# Designing a minibinder for a winged helix-turn-helix regulator

How does a small helical protein grip a surface that mixes charge with grease? This site on a winged helix-turn-helix transcriptional regulator from Hymenobacter terrenus sets arginines beside aromatic rings and a loop of valine and proline. Burying nonpolar groups pays, but pulling water away from charged ones costs.

Target sequence: MQNNCPGITATLDLIKGKWKPLLMFYLSSGSRRFGELHRLLPNATQHMVATQLRELEHDGLVERRVYAEVPPRVEYSLTPRGESVRGLLEHIYHWSEQQNLPA

Starting 94-residue minibinder: MSEYRKRLKEYAKEILEIAKGLTPEELYEKLKEQGMDLEDYLAYLEALRKEIGVKESVYEIYEKIKSSGDSDPEDIVLLMQELLKYVEKFLEKQ

Structure prediction before any mutation:
């Protein structure tokens, strides 16, 4: 093993953020609007959810689609890269359930 | 005027009508009842920004608005004030 793990570190950086794992989990069932995602995360402020969605979009894990109607409608969905990362998070989730870690 | 710009203008007029006699918080709740969420508002502001020629992106403006929590009306007040400002400026240019 090298004296650092740059690929592992970069992967962990993709999912750093209190709400990012849950956002990706909720997007696995299909596209969702911001209001739907925020209602699923009642302990998160709108600013936190919006910021973390923007970070996920920047990292290529989430697609933000704006429909050019008036008033506009905005929807979020996972990219293929986002789906693969969500799969990794699913393994972490199952491991954490077995460890009974604190929330 | 394009059909898209015509619809932007019609909705801008509707927002001003809805806003009559309302506080910014009340305006937000009315628009939310009509199905608009935060990202829908930001997308509408972005469309208006392009039409009136404002160079600063909507997300830069939103980054300047700080939140202390979901129950804090300060962020909502600032957002609704920006909405009305853009709506009024857009209608002046039409």
């Amino acid at each position: 093993m090298q004296n650092n793990c740059p690929g592992i570190t970069a992967t962990l950086d993709l999912i750093k953020g209190k709400w990012k794992p849950l956002l990706m989990f909720y997007l696995s069932s299909g596209s969702r609007r911001f209001g739907e995602l925020h209602r699923l995360l009642p302990n998160a402020t709108q600013h936190m959810v919006a910021t973390q969605l923007r970070e996920l979009e920047h990292d290529g894990l989430v697609e933000r689609r704006v429909y050019a109607e008036v008033p506009p409608r905005v929807e979020y969905s996972l990219t293929p890269r986002g789906e693969s990362v969500r799969g990794l998070l699913e393994h972490i989730y199952h491991w954490s359930e077995q460890q009974n870690l604190p929330a | 005027m394009s059909e898209y710009r015509k619809r932007l203008k019609e909705y801008a007029k509707e927002i001003l009508e809805i806003a009559k006699g309302l506080t910014p918080e009340e305006l937000y709740e009315k628009l939310k009842e009509q199905g608009m969420d935060l990202e829908d508002y930001l997308a509408y502001l972005e469309a208006l920004r392009k039409e009136i020629g404002v160079k600063e992106s909507v997300y830069e403006i939103y980054e300047k608005i700080k939140s202390s929590g979901d129950s804090d009306p300060e962020d909502i007040v600032l957002l609704m004030q920006e909405l009305l400002k853009y709506v009024e400026k857009f209608l002046e240019k039409q």

Every structure and outcome here is computed, not measured. Each variant is made from, and compared with, the best design so far, called the baseline.

## I65A

The binder's Ile65, in helix 4, has no lasting target contact. If it becomes alanine, which way does predicted binding move? Probably nowhere, so the baseline stays. Ala65 only grazes the target's His47, suggesting that this position contributes little.

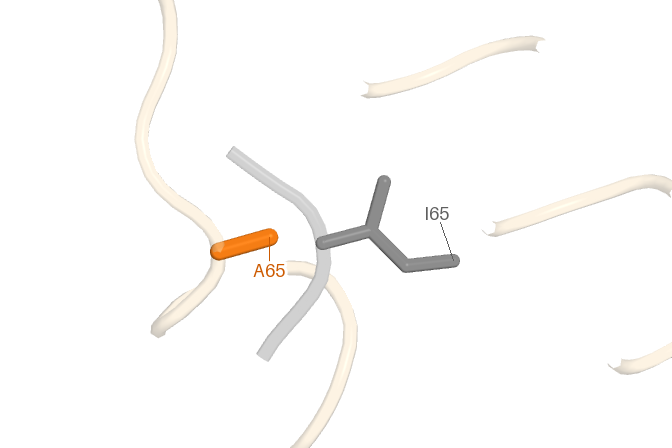
I65A, with the old side chain gray and the new one orange; target residues, blue in other close-ups, are too distant to draw. The close-ups each come from a single predicted structure, whose polar contacts are dashed; some don't hold up in repeat predictions, and the text doesn't count them.

## Y44Q and Y62M

In the binder, Tyr44 of helix 3 rests against the target's Pro72, and Tyr62 of helix 4 against the target's His47. True or false: glutamine and methionine here would favor binding? False; predicted binding is far worse, and both changes are dropped.

Gln44 still meets Pro72, but Met62 makes no stable contact, and the binder's Leu8 leaves the target's Val70. Losing either aromatic ring could be responsible.

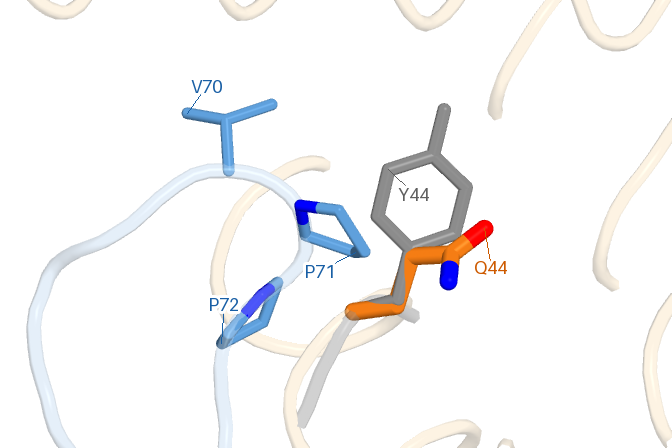
Y44Q beside the target's Val70, Pro71 and Pro72.

## E39W

The binder's Glu39, in helix 3, lies against the target's Phe34, Val74 and Tyr76, forming a hydrogen bond with that tyrosine and a salt bridge with the target's Arg64. Is a tryptophan variant expected to keep, gain or lose binding? To lose a great deal, so it is discarded.

No reliable bound arrangement emerges. A bulky, neutral ring probably cannot replace a carboxylate paired with arginine.

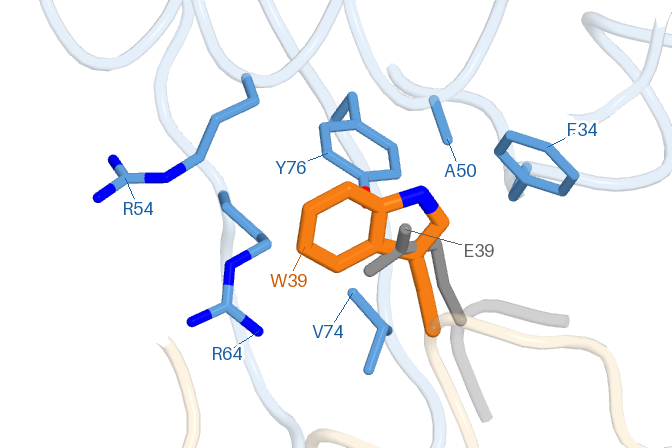
E39W among the target's Phe34, Ala50, Arg54, Arg64, Val74 and Tyr76.

## D40N and G69M

The binder's Asp40, in helix 3, pairs with the target's Arg33 and hydrogen-bonds to its Val74 backbone. Gly69, in a binder loop, brushes the target's Thr45. With asparagine and methionine, is the binder better, worse or equivalent? Far worse in the prediction, and neither change is kept.

Asn40 only skims its target neighbors, Met69 finds no steady partner, and the binder's Glu63 loses its salt bridge to the target's Arg54. Neutralizing Asp40 is a plausible cause, though replacing a flexible glycine may also hurt.

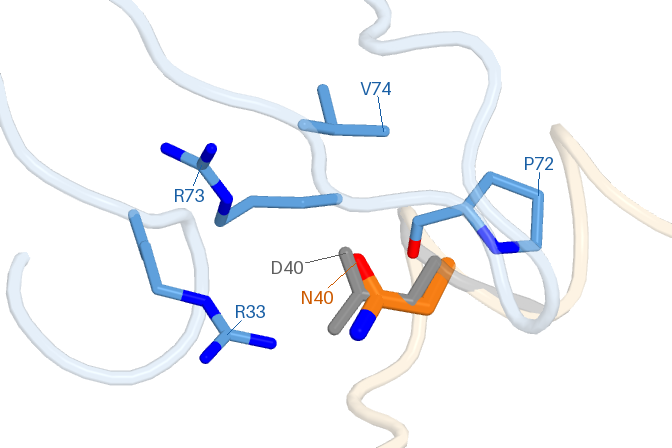
D40N with the target's Arg33, Pro72, Arg73 and Val74.

## I76K

The binder's Ile76, in helix 5, makes no consistent target contact. Is a lysine variant worth synthesizing for tighter binding? Probably not; computed binding looks unchanged, and the baseline stands. Lys76 also lacks a partner. A salt bridge appears between the binder's Glu39 and the target's Arg54, without evident benefit.

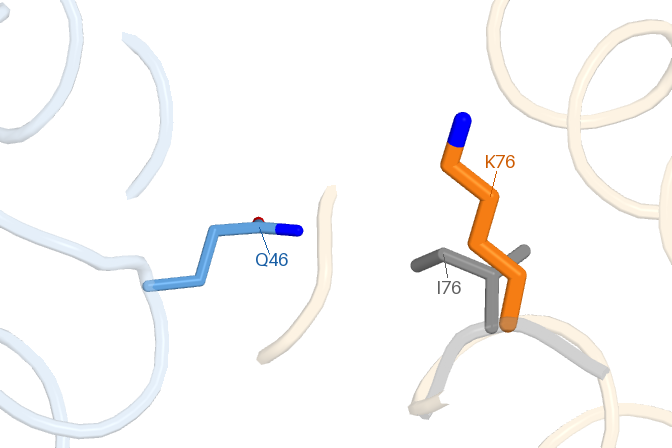
I76K near the target's Gln46.

## M36E and I65L

Met36, in a binder loop, leans on the target's Pro71, while the binder's Ile65 has no regular partner. If they become glutamate and leucine, where does predicted binding go? Sharply downward, so the pair is rejected.

Glu36 still touches Pro71 and Leu65 stays unengaged, but the backbone of the binder's Gly35 loses its hydrogen bond to the target's Arg33. The extra charge may unsettle this loop, although the two changes cannot be separated.

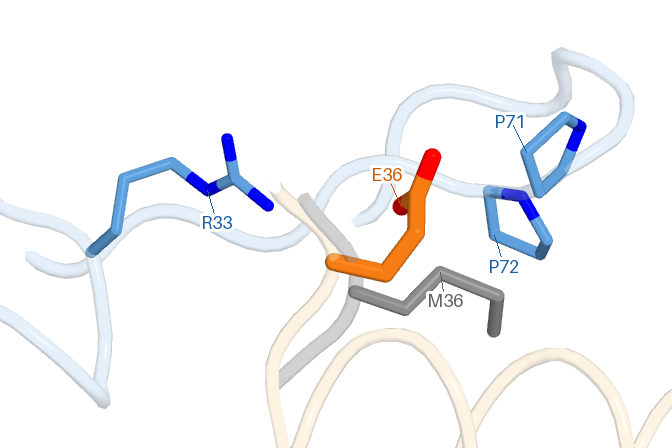
M36E with the target's Arg33, Pro71 and Pro72.

## Y59W

The binder's Tyr59, in helix 4, sits against the target's Arg54 and Arg64, hydrogen-bonding to the latter. True or false: tryptophan would favor binding? True, as modelled, and this variant becomes the baseline.

Trp59 covers Ala50, Thr51 and Arg54 on a target helix, which its broader ring may fit better. The target's Arg54 switches its salt bridge from the binder's Glu63 to Glu39. Glu63 now hydrogen-bonds to the target's His47, and the binder's Asp72 meets the target's Thr45.

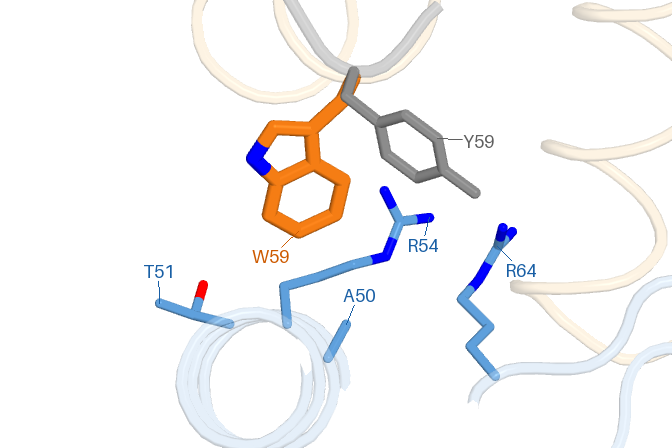
Y59W with the target's Ala50, Thr51, Arg54 and Arg64.

## L38F

The binder's Leu38, in helix 3, touches the target's Phe34 and Gln46. Should we expect phenylalanine to keep, gain or lose binding? Likely to keep it, leaving the baseline unchanged. Phe38 holds those contacts and also reaches the target's Ala50, but the extra surface apparently earns little.

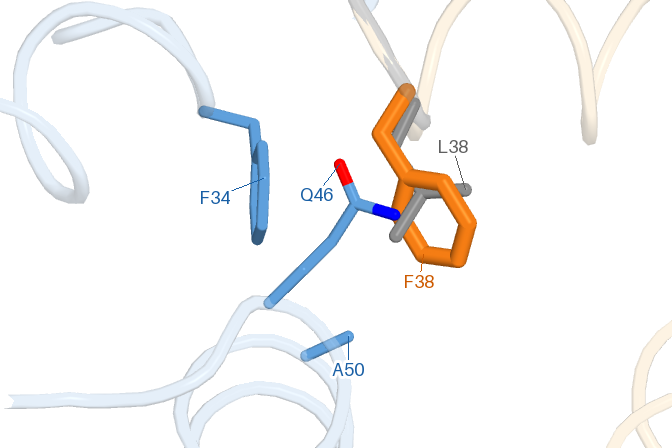
L38F with the target's Phe34, Gln46 and Ala50.

## E14R

The binder's Glu14, in helix 1, has no stable target partner. Does arginine make a better, worse or equivalent binder? Equivalent, by prediction, so it is not adopted. Arg14 finds no partner either, which probably explains why reversing the charge matters little.

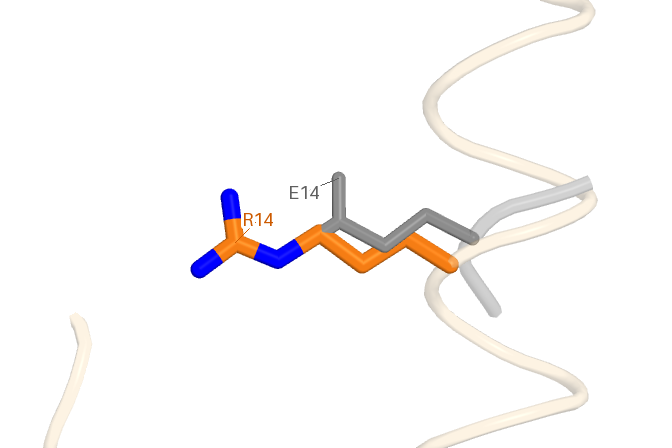
E14R, with no target residue near enough to draw.

## L38F and Y41Q

Phenylalanine again replaces the binder's Leu38, which touches the target's Phe34 and Gln46. Glutamine also replaces Tyr41, a binder helix 3 residue without lasting target contact. Is this pair worth synthesizing? Likely yes: predicted binding improves, and both changes join Y59W in the baseline.

Phe38 again adds the target's Ala50, Gln41 remains unengaged, and the binder's Asp72 leaves the target's Thr45. Since L38F alone is neutral, Y41Q appears to matter, by itself or together with it. The contacts do not explain how.

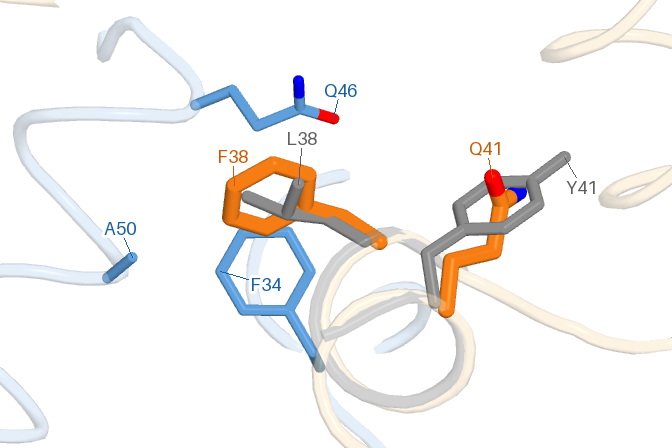
L38F and Y41Q with the target's Phe34, Gln46 and Ala50.

## E14R again

The binder's Glu14 still lacks a target partner. If this baseline acquires arginine there, which way does binding move? The prediction stays flat, and glutamate remains. Arg14 again makes no lasting contact.

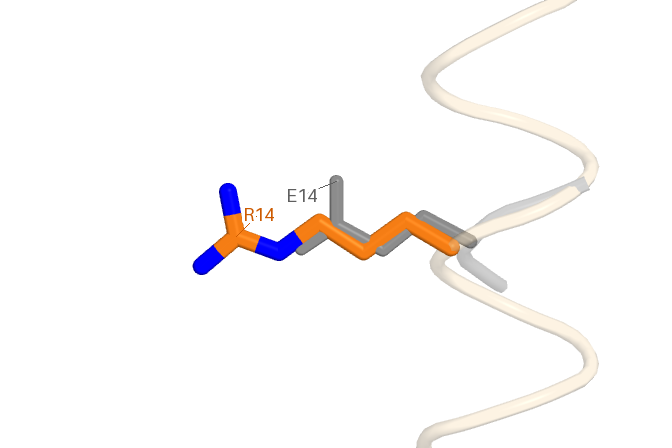
E14R, with the target too distant to appear.

## Y44E

The binder's Tyr44 rests on the target's Pro72. True or false: glutamate would favor binding? False; computed binding falls steeply, and tyrosine stays.

The variant cannot be placed on the target with confidence. Aromatic faces stack well against proline, whereas a carboxylate prefers water. That reading also fits the earlier variant containing Y44Q.

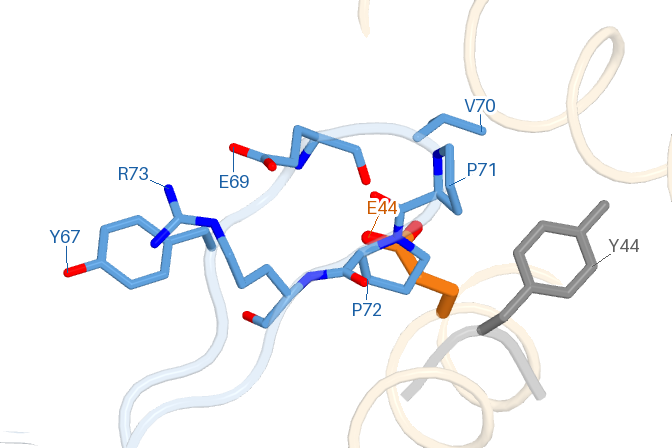
Y44E laid onto the earlier design's pose, with the target's Tyr67, Glu69, Val70, Pro71, Pro72 and Arg73.

## D37E and A43F

Asp37, in a binder loop, forms a salt bridge with the target's Arg33 and hydrogen-bonds to its backbone at Phe34 and Gly35. The binder's Ala43, in helix 3, touches the target's Pro72. With glutamate and phenylalanine, is binding expected to hold, rise or fall? To fall a long way, so neither is retained.

Glu37 gives up the backbone bonds and pairs with the target's Arg39 instead of Arg33. Phe43 reaches the target's Arg64, Val66, Pro72 and Val74. Despite some new contacts elsewhere, the binder's Glu39 loses its salt bridges and Phe38 leaves the target's Ala50. An overlong acid, a crowding ring or both may be to blame.

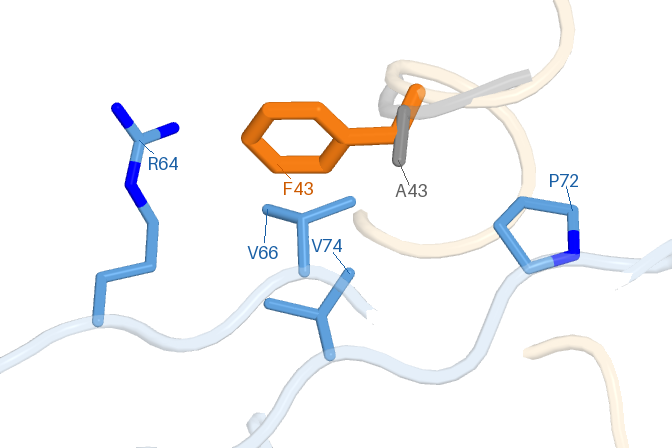
A43F with the target's Arg64, Val66, Pro72 and Val74.

## Y11F

The binder's Tyr11, in helix 1, lies against the target's Val70 and Pro71. Is phenylalanine better, worse or equivalent? Equivalent in modelled binding, so the baseline holds. Phe11 keeps the same contacts, suggesting that the hydroxyl is dispensable.

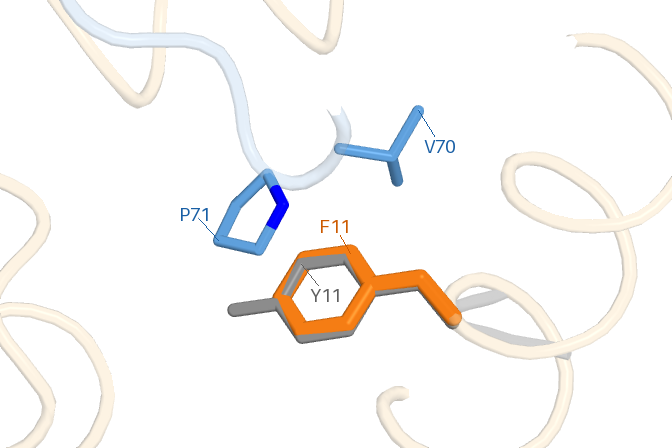
Y11F beside the target's Val70 and Pro71.

## L8Q and E39L

The binder's Leu8, in helix 1, touches the target's Val70. Binder Glu39 now pairs with the target's Arg54 and Arg64 while contacting its Phe34, Val74 and Tyr76. Is a variant with glutamine and leucine worth making? No; it is predicted to bind far worse and is set aside.

No dependable complex emerges. L8Q may contribute, but as with E39W, losing the carboxylate is a likely cause.

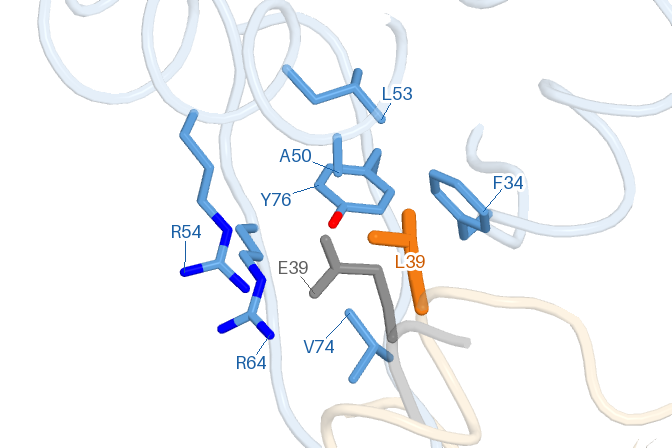
E39L laid onto the earlier design's pose, with the target's Phe34, Ala50, Leu53, Arg54, Arg64, Val74 and Tyr76.

## M36A and E60D

The binder's Met36 touches the target's Pro71, while Glu60, in binder helix 4, has no steady partner. If they shorten to alanine and aspartate, where does predicted binding go? Probably nowhere, and the baseline stays.

Ala36 still reaches Pro71, and Asp60 remains unengaged. Methionine seems dispensable, so the earlier loss with M36E and I65L more likely reflects what was introduced.

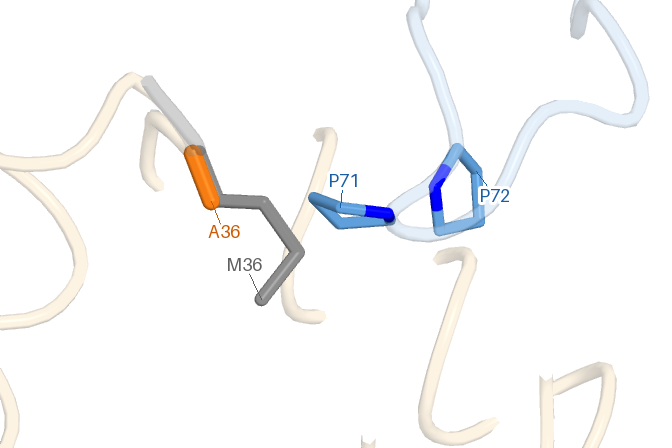
M36A beside the target's Pro71 and Pro72.

## What this target wants

The best design carries L38F, Y41Q and Y59W. It is predicted to bind better than the start, with a confidently modelled interface.

Final sequence: MSEYRKRLKEYAKEILEIAKGLTPEELYEKLKEQGMDFEDQLAYLEALRKEIGVKESVWEIYEKIKSSGDSDPEDIVLLMQELLKYVEKFLEKQ

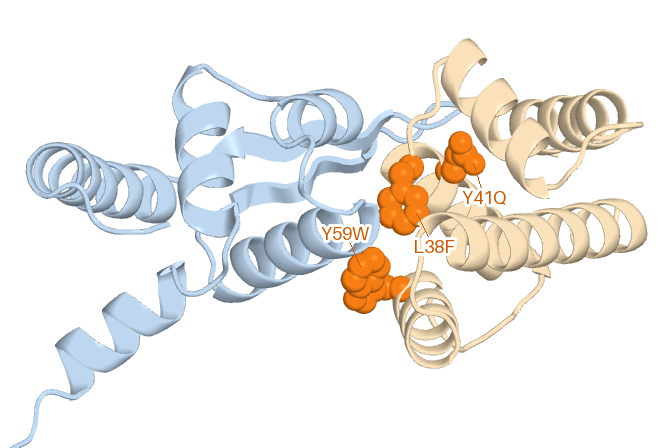
The final complex, with the target pale blue, the binder pale orange and side chains that differ from the start as orange spheres.

The predictions favor an acidic center on the binder: Asp37 and Asp40 engaging the target's Arg33 and backbone, and Glu39 engaging its Arg54, Arg64 and Tyr76. Around the target's loop from Val70 to Pro72, they favor largely nonpolar contact from binder Tyr4, Leu8, Ala43 and Tyr44. Position 11 accepts tyrosine or phenylalanine, and position 36 methionine or alanine.

Along the target's helix, they favor binder Trp59, with Tyr62 retained against the target's His47. Binder Phe38 accompanies a predicted gain only alongside Gln41.

The predictions argue most directly against replacing the binder's Glu39 with a hydrophobic residue or Tyr44 with an acid. Paired changes also suggest caution about neutralizing Asp40, lengthening Asp37, enlarging Ala43 or putting an acid at position 36.